# Fitting a minibinder to a helical face of a DUF234 protein

This site poses the problem of covering a largely nonpolar helical surface while accommodating the charged and polar groups around it. The target is a bacterial DUF234 domain-containing protein, possibly a single domain of it, and the binder has 82 residues. All structures and binding changes here come from computation rather than experiment.

Target sequence: MPVIAPTWLRRDGRLDPERLLEAFVAFWRQHAEALLASTPYAEIAPHLVLMAFLHRVVNGRGRVEREVAIGSGRMDLLVEYGQDRLAMELKVWRPGDPDPKREGLAQLDGYLEGLGLDRGWLLIFDRRPGIARLRDRTTTEVALTPGGREVTVIRA

Starting binder: NLSLEEFIEAVFSILEEFVNNRISDEEFARKLIRAFRGVKLHSAKEIRKALEKYRKKFPGISEVDDDFIRIYASASEAEERQ

Backbone model:
Amino acid sequence: MPVIAPTWLRRDGRLDPERLLEAFVAFWRQHAEALLASTPYAEIAPHLVLMAFLHRVVNGRGRVEREVAIGSGRMDLLVEYGQDRLAMELKVWRPGDPDPKREGLAQLDGYLEGLGLDRGWLLIFDRRPGIARLRDRTTTEVALTPGGREVTVIRA
Amino acid sequence: NLSLEEFIEAVFSILEEFVNNRISDEEFARKLIRAFRGVKLHSAKEIRKALEKYRKKFPGISEVDDDFIRIYASASEAEERQ
């Protein structure tokens, strides 16, 4: 089988985080509604899909490190590929909870500081009922952490 | 309908294909949707027991499989606390 050409790598073989996340967002926009409707395990679908995308990126030539905080639905992720390090935090927005953005930025700030990184990604999976269709509500914006670190916030 | 063990094996097979670039994004989505439709919700204890059987069946499991085992266990515990 021919290898699918990786769009998440730069010409020099370095990881391209923007292309990686664009691919994930495109997939999520296209397929998440059907995935979430197909199973009582809707809570795990975003975690599984994101982890699959990250492992495809490293494909035996890097690593994905994860740390799950007890009782929160939070997952801290570090992707290592050659010299590239990509730090992410994943949060689930459940009915009745406040928007997790502020808390997520604070948590990611500590994670980035501990790793010595200046940029990170915060992924917020919105589980609230009765909101706009997934393809119409998936958004990307840039925000600053309390420590002034730049974070791309993706809502899905 | 899939047993829990059959579901776990199916999902992990699909994940391996995707991670190794053997199937397209669209085929990945289609296979996952089919597998999810074939299984009902199980308790965290049932899921952990089935994942342990999977680990025994495939000794020396990959780092990928181990990560997914941990995700399933964590998500199952979160669902039960509701």
């Amino acid at each position: 089988m021919p290898v699918i050409a990786p769009t998440w790598l730069r010409r020099d073989g370095r990881l391209d985080p923007e292309r990686l996340l664009e691919a994930f967002v495109a997939f999520w926009r296209q397929h998440a509604e059907a995935l979430l409707a197909s199973t009582p395990y809707a809570e795990i679908a975003p975690h599984l899909v994101l982890m699959a995308f990250l492992h495809r990126v490293v494909n035996g030539r890097g690593r994905v490190e994860r740390e799950v905080a007890i009782g929160s639905g939070r997952m801290d992720l570090l992707v290592e590929y050659g010299q590239d390090r990509l730090a992410m935090e994943l949060k689930v927005w459940r009915p009745g909870d406040p928007d997790p953005k502020r808390e997520g930025l604070a948590q990611l700030d500590g994670y980035l500081e501990g790793l010595g990184l200046d940029r990170g990604w915060l992924l917020i999976f919105d589980r609230r009922p009765g909101i706009a269709r997934l393809r119409d509500r998936t958004t990307t914006e840039v925000a600053l952490t309390p420590g002034g670190r730049e974070v791309t916030v993706i809502r899905a | 309908n899939l047993s829990l063990e059959e579901f776990i094996e199916a999902v992990f097979s699909i994940l391996e294909e995707f991670v190794n670039n053997r199937i397209s994004d669209e085929e990945f989505a289609r296979k996952l949707i089919r597998a999810f439709r074939g299984v009902k919700l199980h308790s965290a204890k049932e899921i952990r027991k089935a994942l342990e059987k999977y680990r025994k069946k495939f000794p020396g499991i990959s780092e990928v499989d181990d990560d997914f085992i941990r995700i399933y266990a964590s998500a199952s515990e979160a669902e039960e606390r509701q």

Binder helices 1, 2 and 4 lie against a surface that includes target F27, L35, I44, L48, M51 and A52. Target R56 and R66 form salt bridges with binder D25 and D67, and a binder loop meets target Y41. Each mutant is compared with the parent sequence, the best design up to that point. All substitutions are in the binder.

## 1. F36Y and R81F

F36Y and R81F together leave predicted binding essentially as it was. In helix 2, Y36 covers target L35, S38 and T39 just as phenylalanine does, so the hydroxyl seems to be accommodated. At the end of helix 4, R81 only grazes target G71, and F81 finds no lasting partner. Neither substitution is kept.

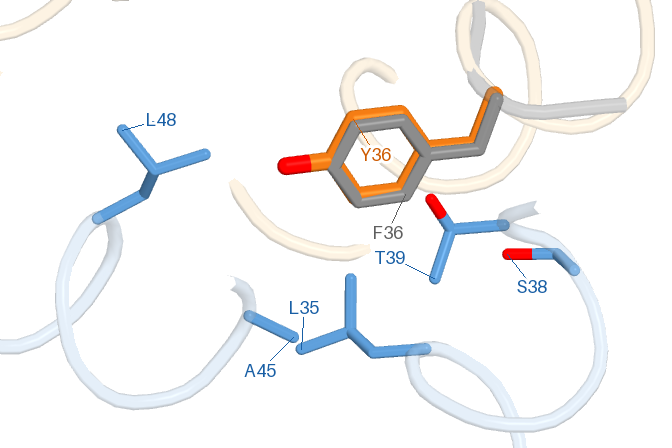
F36Y near target L35, S38 and T39, with the old side chain gray, the new one orange and target residues blue. Each close-up shows one of several predicted models, with close polar atoms joined by dashes; the text goes by what most predictions agree on, which may be fewer bonds.

## 2. I71T

Computationally, the I71T mutant binds comparably to the parent sequence. I71, in helix 4, rests on target M51, whereas the smaller, more polar threonine lies against target E43 and I44. The new contacts may offset the lost one, and I71 stays.

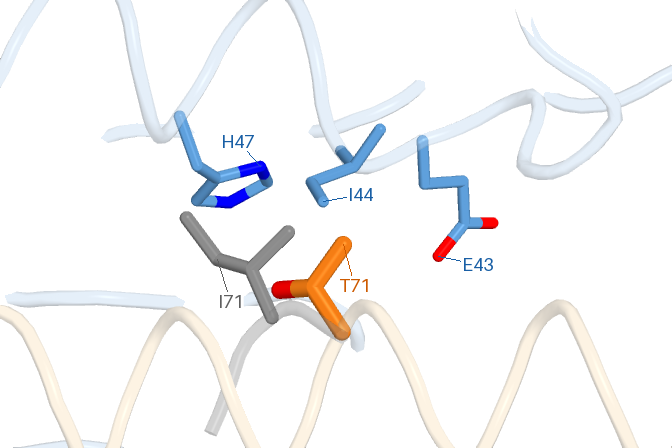
I71T near target E43, I44 and H47, with the old binder laid onto the new pose.

## 3. I47M and I71N

With I47M and I71N, the binder is expected to bind about equally well. Methionine in helix 3 preserves the nonpolar contact with target Y41, while N71 only brushes target M51 and M75. Close packing at position 71 appears dispensable in this background. The parent sequence is unchanged.

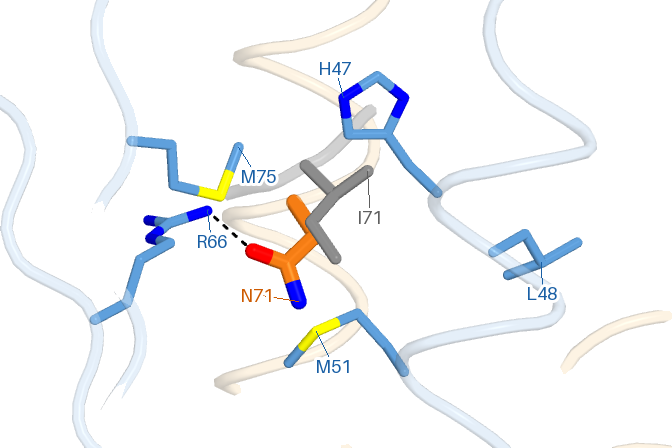
I71N among target H47, L48, M51, R66 and M75.

## 4. S74M

S74M makes little difference to modelled binding. The short serine in helix 4 hardly reaches target V68, and methionine settles against it. Such a contact is chemically well matched but perhaps too peripheral to matter, and it is not carried forward.

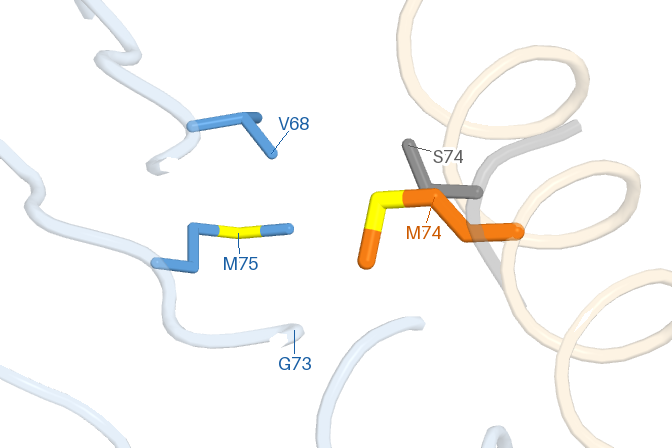
S74M near target V68, G73 and M75.

## 5. R22I

In the model, the R22I mutant binds much like the parent sequence. Position 22 lies in the loop between helices 1 and 2, where neither residue holds a contact with the target. Elsewhere, binder E26 gains a hydrogen bond to target Q30 and binder A75 leaves target I44, with no net benefit. R22 stays.

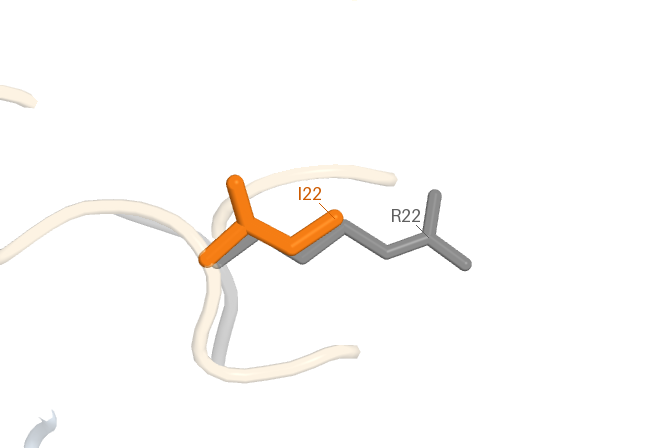
R22I, with no target residue close enough to be drawn.

## 6. D66T

If D66T is made, predicted binding stays about the same. Neither aspartate nor threonine at this helix 4 position engages the target, which probably explains why removing the charge matters so little. D66 is retained.

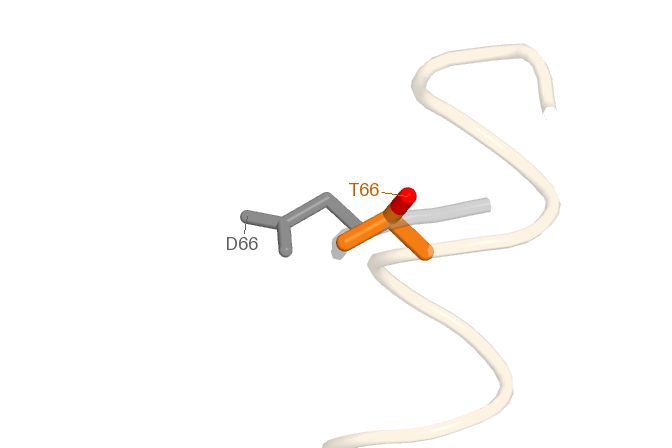
D66T, with no target residue within drawing range.

## 7. N21G

N21G boosts predicted binding. The loop asparagine lies against target R56, and glycine gives up that contact. Binder V19 now meets target R56 and binder I71 meets target H47, while binder F68 withdraws from target M51 and A52.

Glycine permits backbone angles that other residues resist, so it may let the first two helices seat more comfortably, although the contacts alone do not establish this. The mutant becomes the parent sequence.

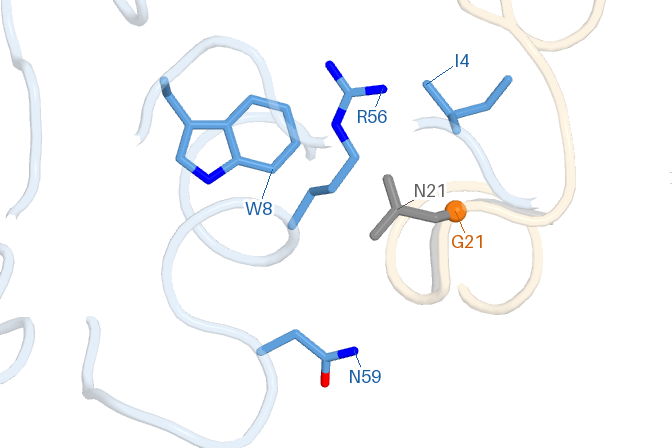
N21G near target I4, W8, R56 and N59.

## 8. F28Y and H42P

Computationally, the mutant carrying F28Y and H42P binds far worse than the parent sequence. Y28, in helix 2, still contacts target F27 and A52 but brings a hydroxyl into nonpolar surroundings. In the loop after that helix, P42 loses the backbone hydrogen bond that histidine makes to target Y41; proline has no amide hydrogen and restricts the backbone. Either substitution could be responsible, and both are dropped.

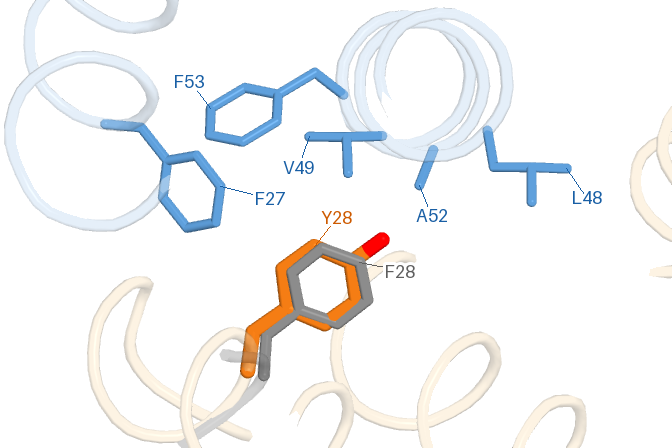
F28Y among target F27, L48, V49, A52 and F53.

## 9. F36Y and V64L

With F36Y and V64L, the binder is expected to bind worse. Y36 keeps target S38 and T39 but exchanges target I44 for L35 and P40. In helix 4, V64 touches target M51 and H55, whereas leucine retains only H55. The earlier tolerance of F36Y casts suspicion on V64L, but the background has changed and neither is tested alone. Both are discarded.

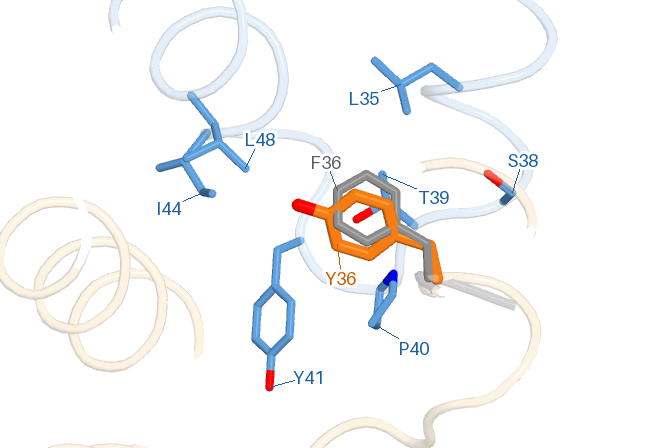
F36Y near target L35, S38, T39, P40 and I44.

## 10. A29G and D67E

A29G and D67E together reduce modelled binding. Removing the alanine methyl loosens contact with target F27 and H31, and glycine may also destabilize helix 2. In helix 4, the longer E67 keeps the salt bridge to target R66 but loses the hydrogen bond to target H55. Both are plausible costs, and the parent sequence stands.

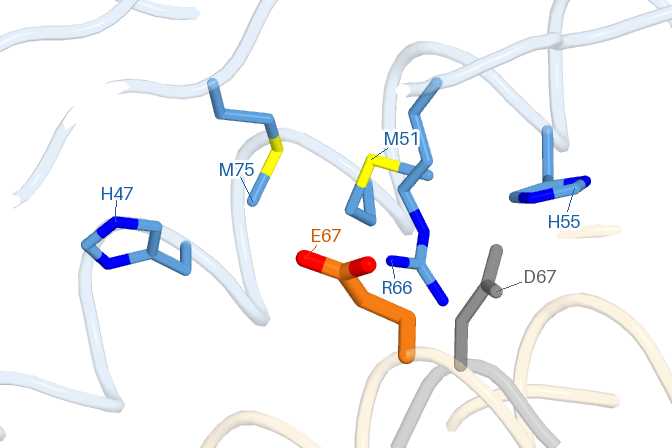
D67E near target M51, H55 and R66.

## 11. N20Y

In the model, the N20Y mutant compares unfavorably with the parent sequence. N20, at the end of helix 1, skims target N59, and the large ring makes only glancing contact with target V3 and N59. Binder V19 loses target R56 amid other shifts, so tyrosine may disturb the neighboring turn without burying much surface. N20 stays.

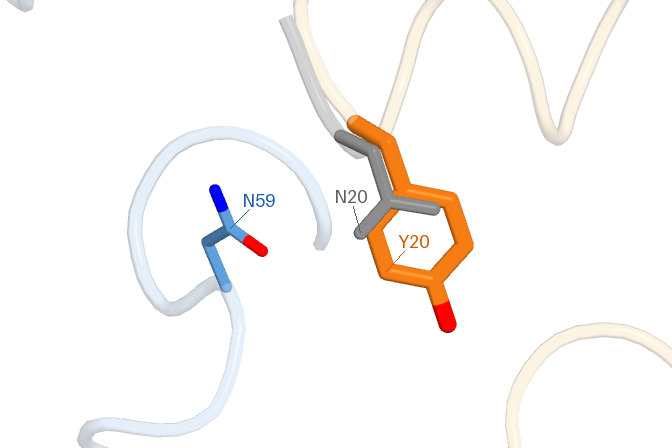
N20Y beside target N59.

## 12. V64I and I71V

If V64I and I71V are made, predicted binding weakens. I64 keeps target H55 but loses M51, and the shorter V71 keeps target H47 but loses I44 and M51. Helix 4 thus covers less nonpolar surface. Because position 71 tolerates polar residues in the starting background, enlarging V64 is again a suspect, though not an isolated one. Neither substitution is kept.

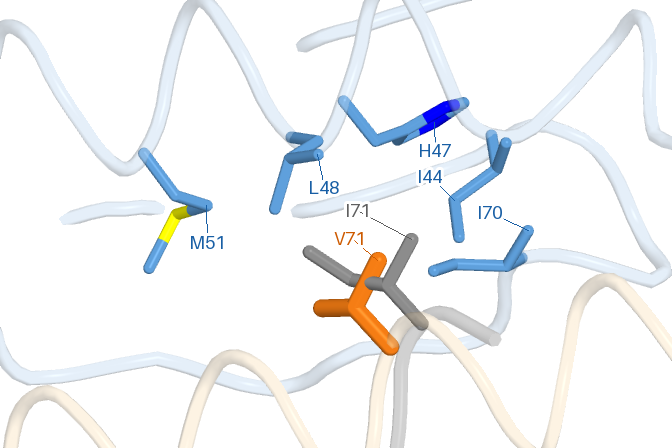
I71V near target I44, H47, L48 and M51.

## 13. A75R and A78Q

A75R and A78Q together lower predicted binding. Late in helix 4, A75 sits against target I44; arginine instead forms a salt bridge with target E43 and approaches the positive target R94. Position 78 stays marginal, brushing target G71 in place of E43 and R94. Repulsion and lost packing may outweigh the new ion pair. Both alanines remain.

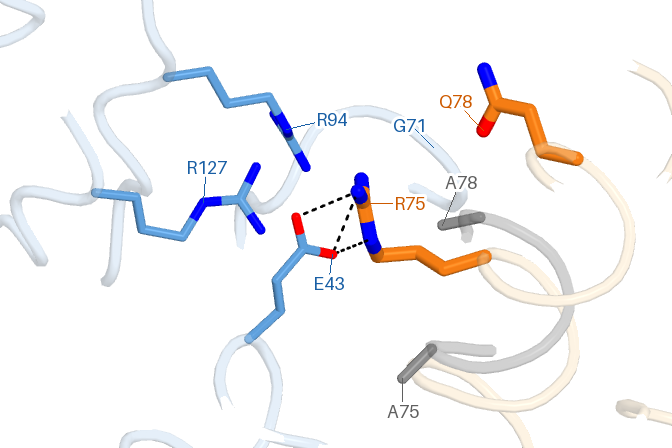
A75R and A78Q near target E43, G71 and R94, with the old binder laid onto the new pose.

## 14. I33F

Computationally, the I33F mutant binds less well than the parent sequence. I33, in helix 2, fits against target A34 and L35, while phenylalanine reaches A34 and S38. Binder L32 also loses target L35, and binder R37 loses target S38. The ring appears too bulky for these closely apposed helices, so I33 stays.

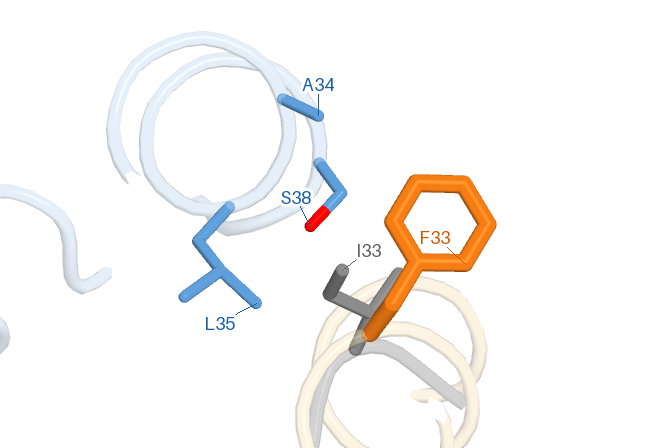
I33F against target A34, L35 and S38.

## 15. N20H and H42F

With N20H and H42F, the binder is expected to bind about as well as before. H20, like asparagine, only skims target N59. F42 preserves the hydrogen bond to target Y41, consistent with a bond made through the backbone. The pair is not adopted.

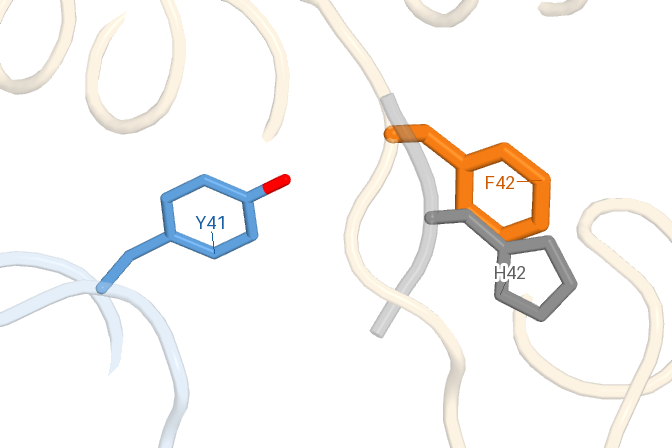
H42F beside target Y41.

## 16. H42F and I47V

H42F and I47V together improve predicted binding. F42 again keeps the backbone bond to target Y41, while the shorter V47 largely releases that residue. Binder Y72 gains a hydrogen bond to target Y41, and binder R70 comes against target R66.

Valine may leave room for Y41 to settle differently. The preceding mutant suggests that H42F is insufficient alone, but it also carries N20H, so credit belongs to the present pair. Both enter the parent sequence.

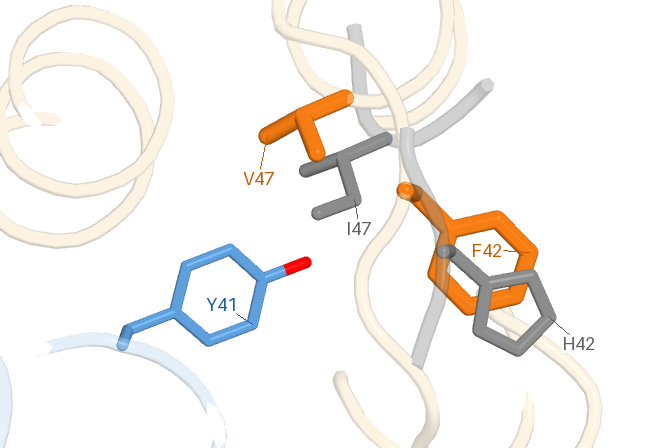
H42F and I47V around target Y41.

## 17. F28D

In the model, the F28D mutant fares far worse than the parent sequence, and no reliable bound arrangement emerges. F28 lies against target F27 and A52. Aspartate removes that aromatic surface and would put a charge in a nonpolar patch, probably at a heavy cost in lost hydration. F28 is retained.

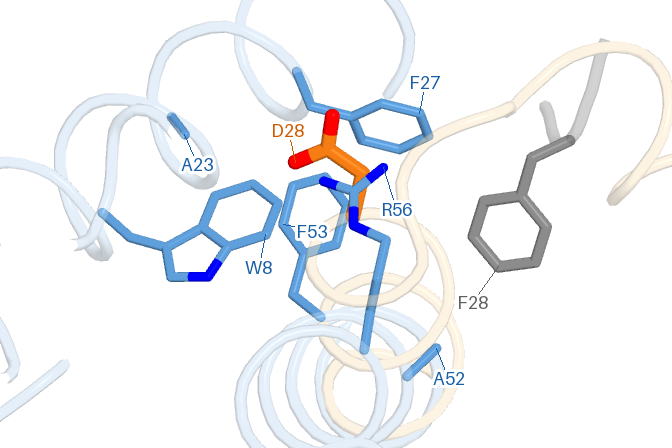
F28D near target F27, A52 and F53, with the mutant laid onto the earlier design's pose.

## The resulting design

The best design comes from mutant 16 and carries N21G, H42F and I47V. It is predicted to bind far better than the starting binder, with a confidently modelled interface.

Final binder: NLSLEEFIEAVFSILEEFVNGRISDEEFARKLIRAFRGVKLFSAKEVRKALEKYRKKFPGISEVDDDFIRIYASASEAEERQ

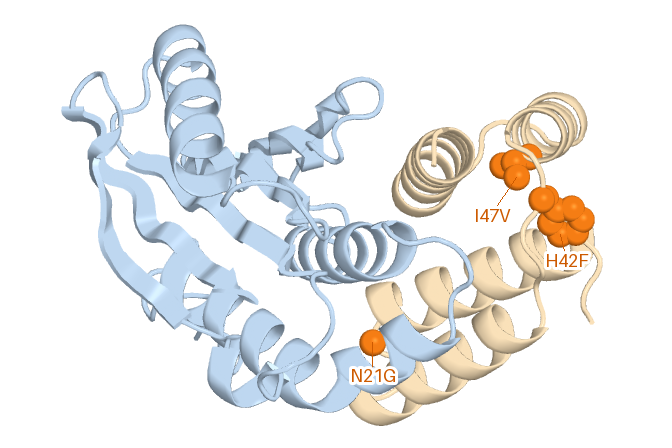
The final complex, with the target pale blue, the binder pale orange and side chains that differ from the start as orange spheres.

## What the predictions favor

The predictions favor a closely fitted nonpolar center. Binder F28 on target F27 and A52 has the clearest support, and I33 suits target A34 and L35 better than an aromatic ring does. Binder F18, L32, F36 and F68 extend this surface, although their individual contributions are not isolated. Mutants that remove the methyl of A29 or enlarge V64 or A75 fare worse, always alongside a second substitution.

Around that center, the best design pairs binder D25 with target R56, and binder D67 with target H55 and R66. At target Y41, it uses a backbone hydrogen bond from binder position 42 and another hydrogen bond from binder Y72, with F42 and V47 favored together. Glycine is preferred to asparagine at binder position 21, while positions 22, 66 and 74 seem indifferent to the substitutions tried.

Above all, the predictions argue against aspartate at binder position 28, and against tyrosine there combined with proline at 42. They also disfavor tyrosine at 20 and phenylalanine at 33, and suggest caution with a positive charge near target R94.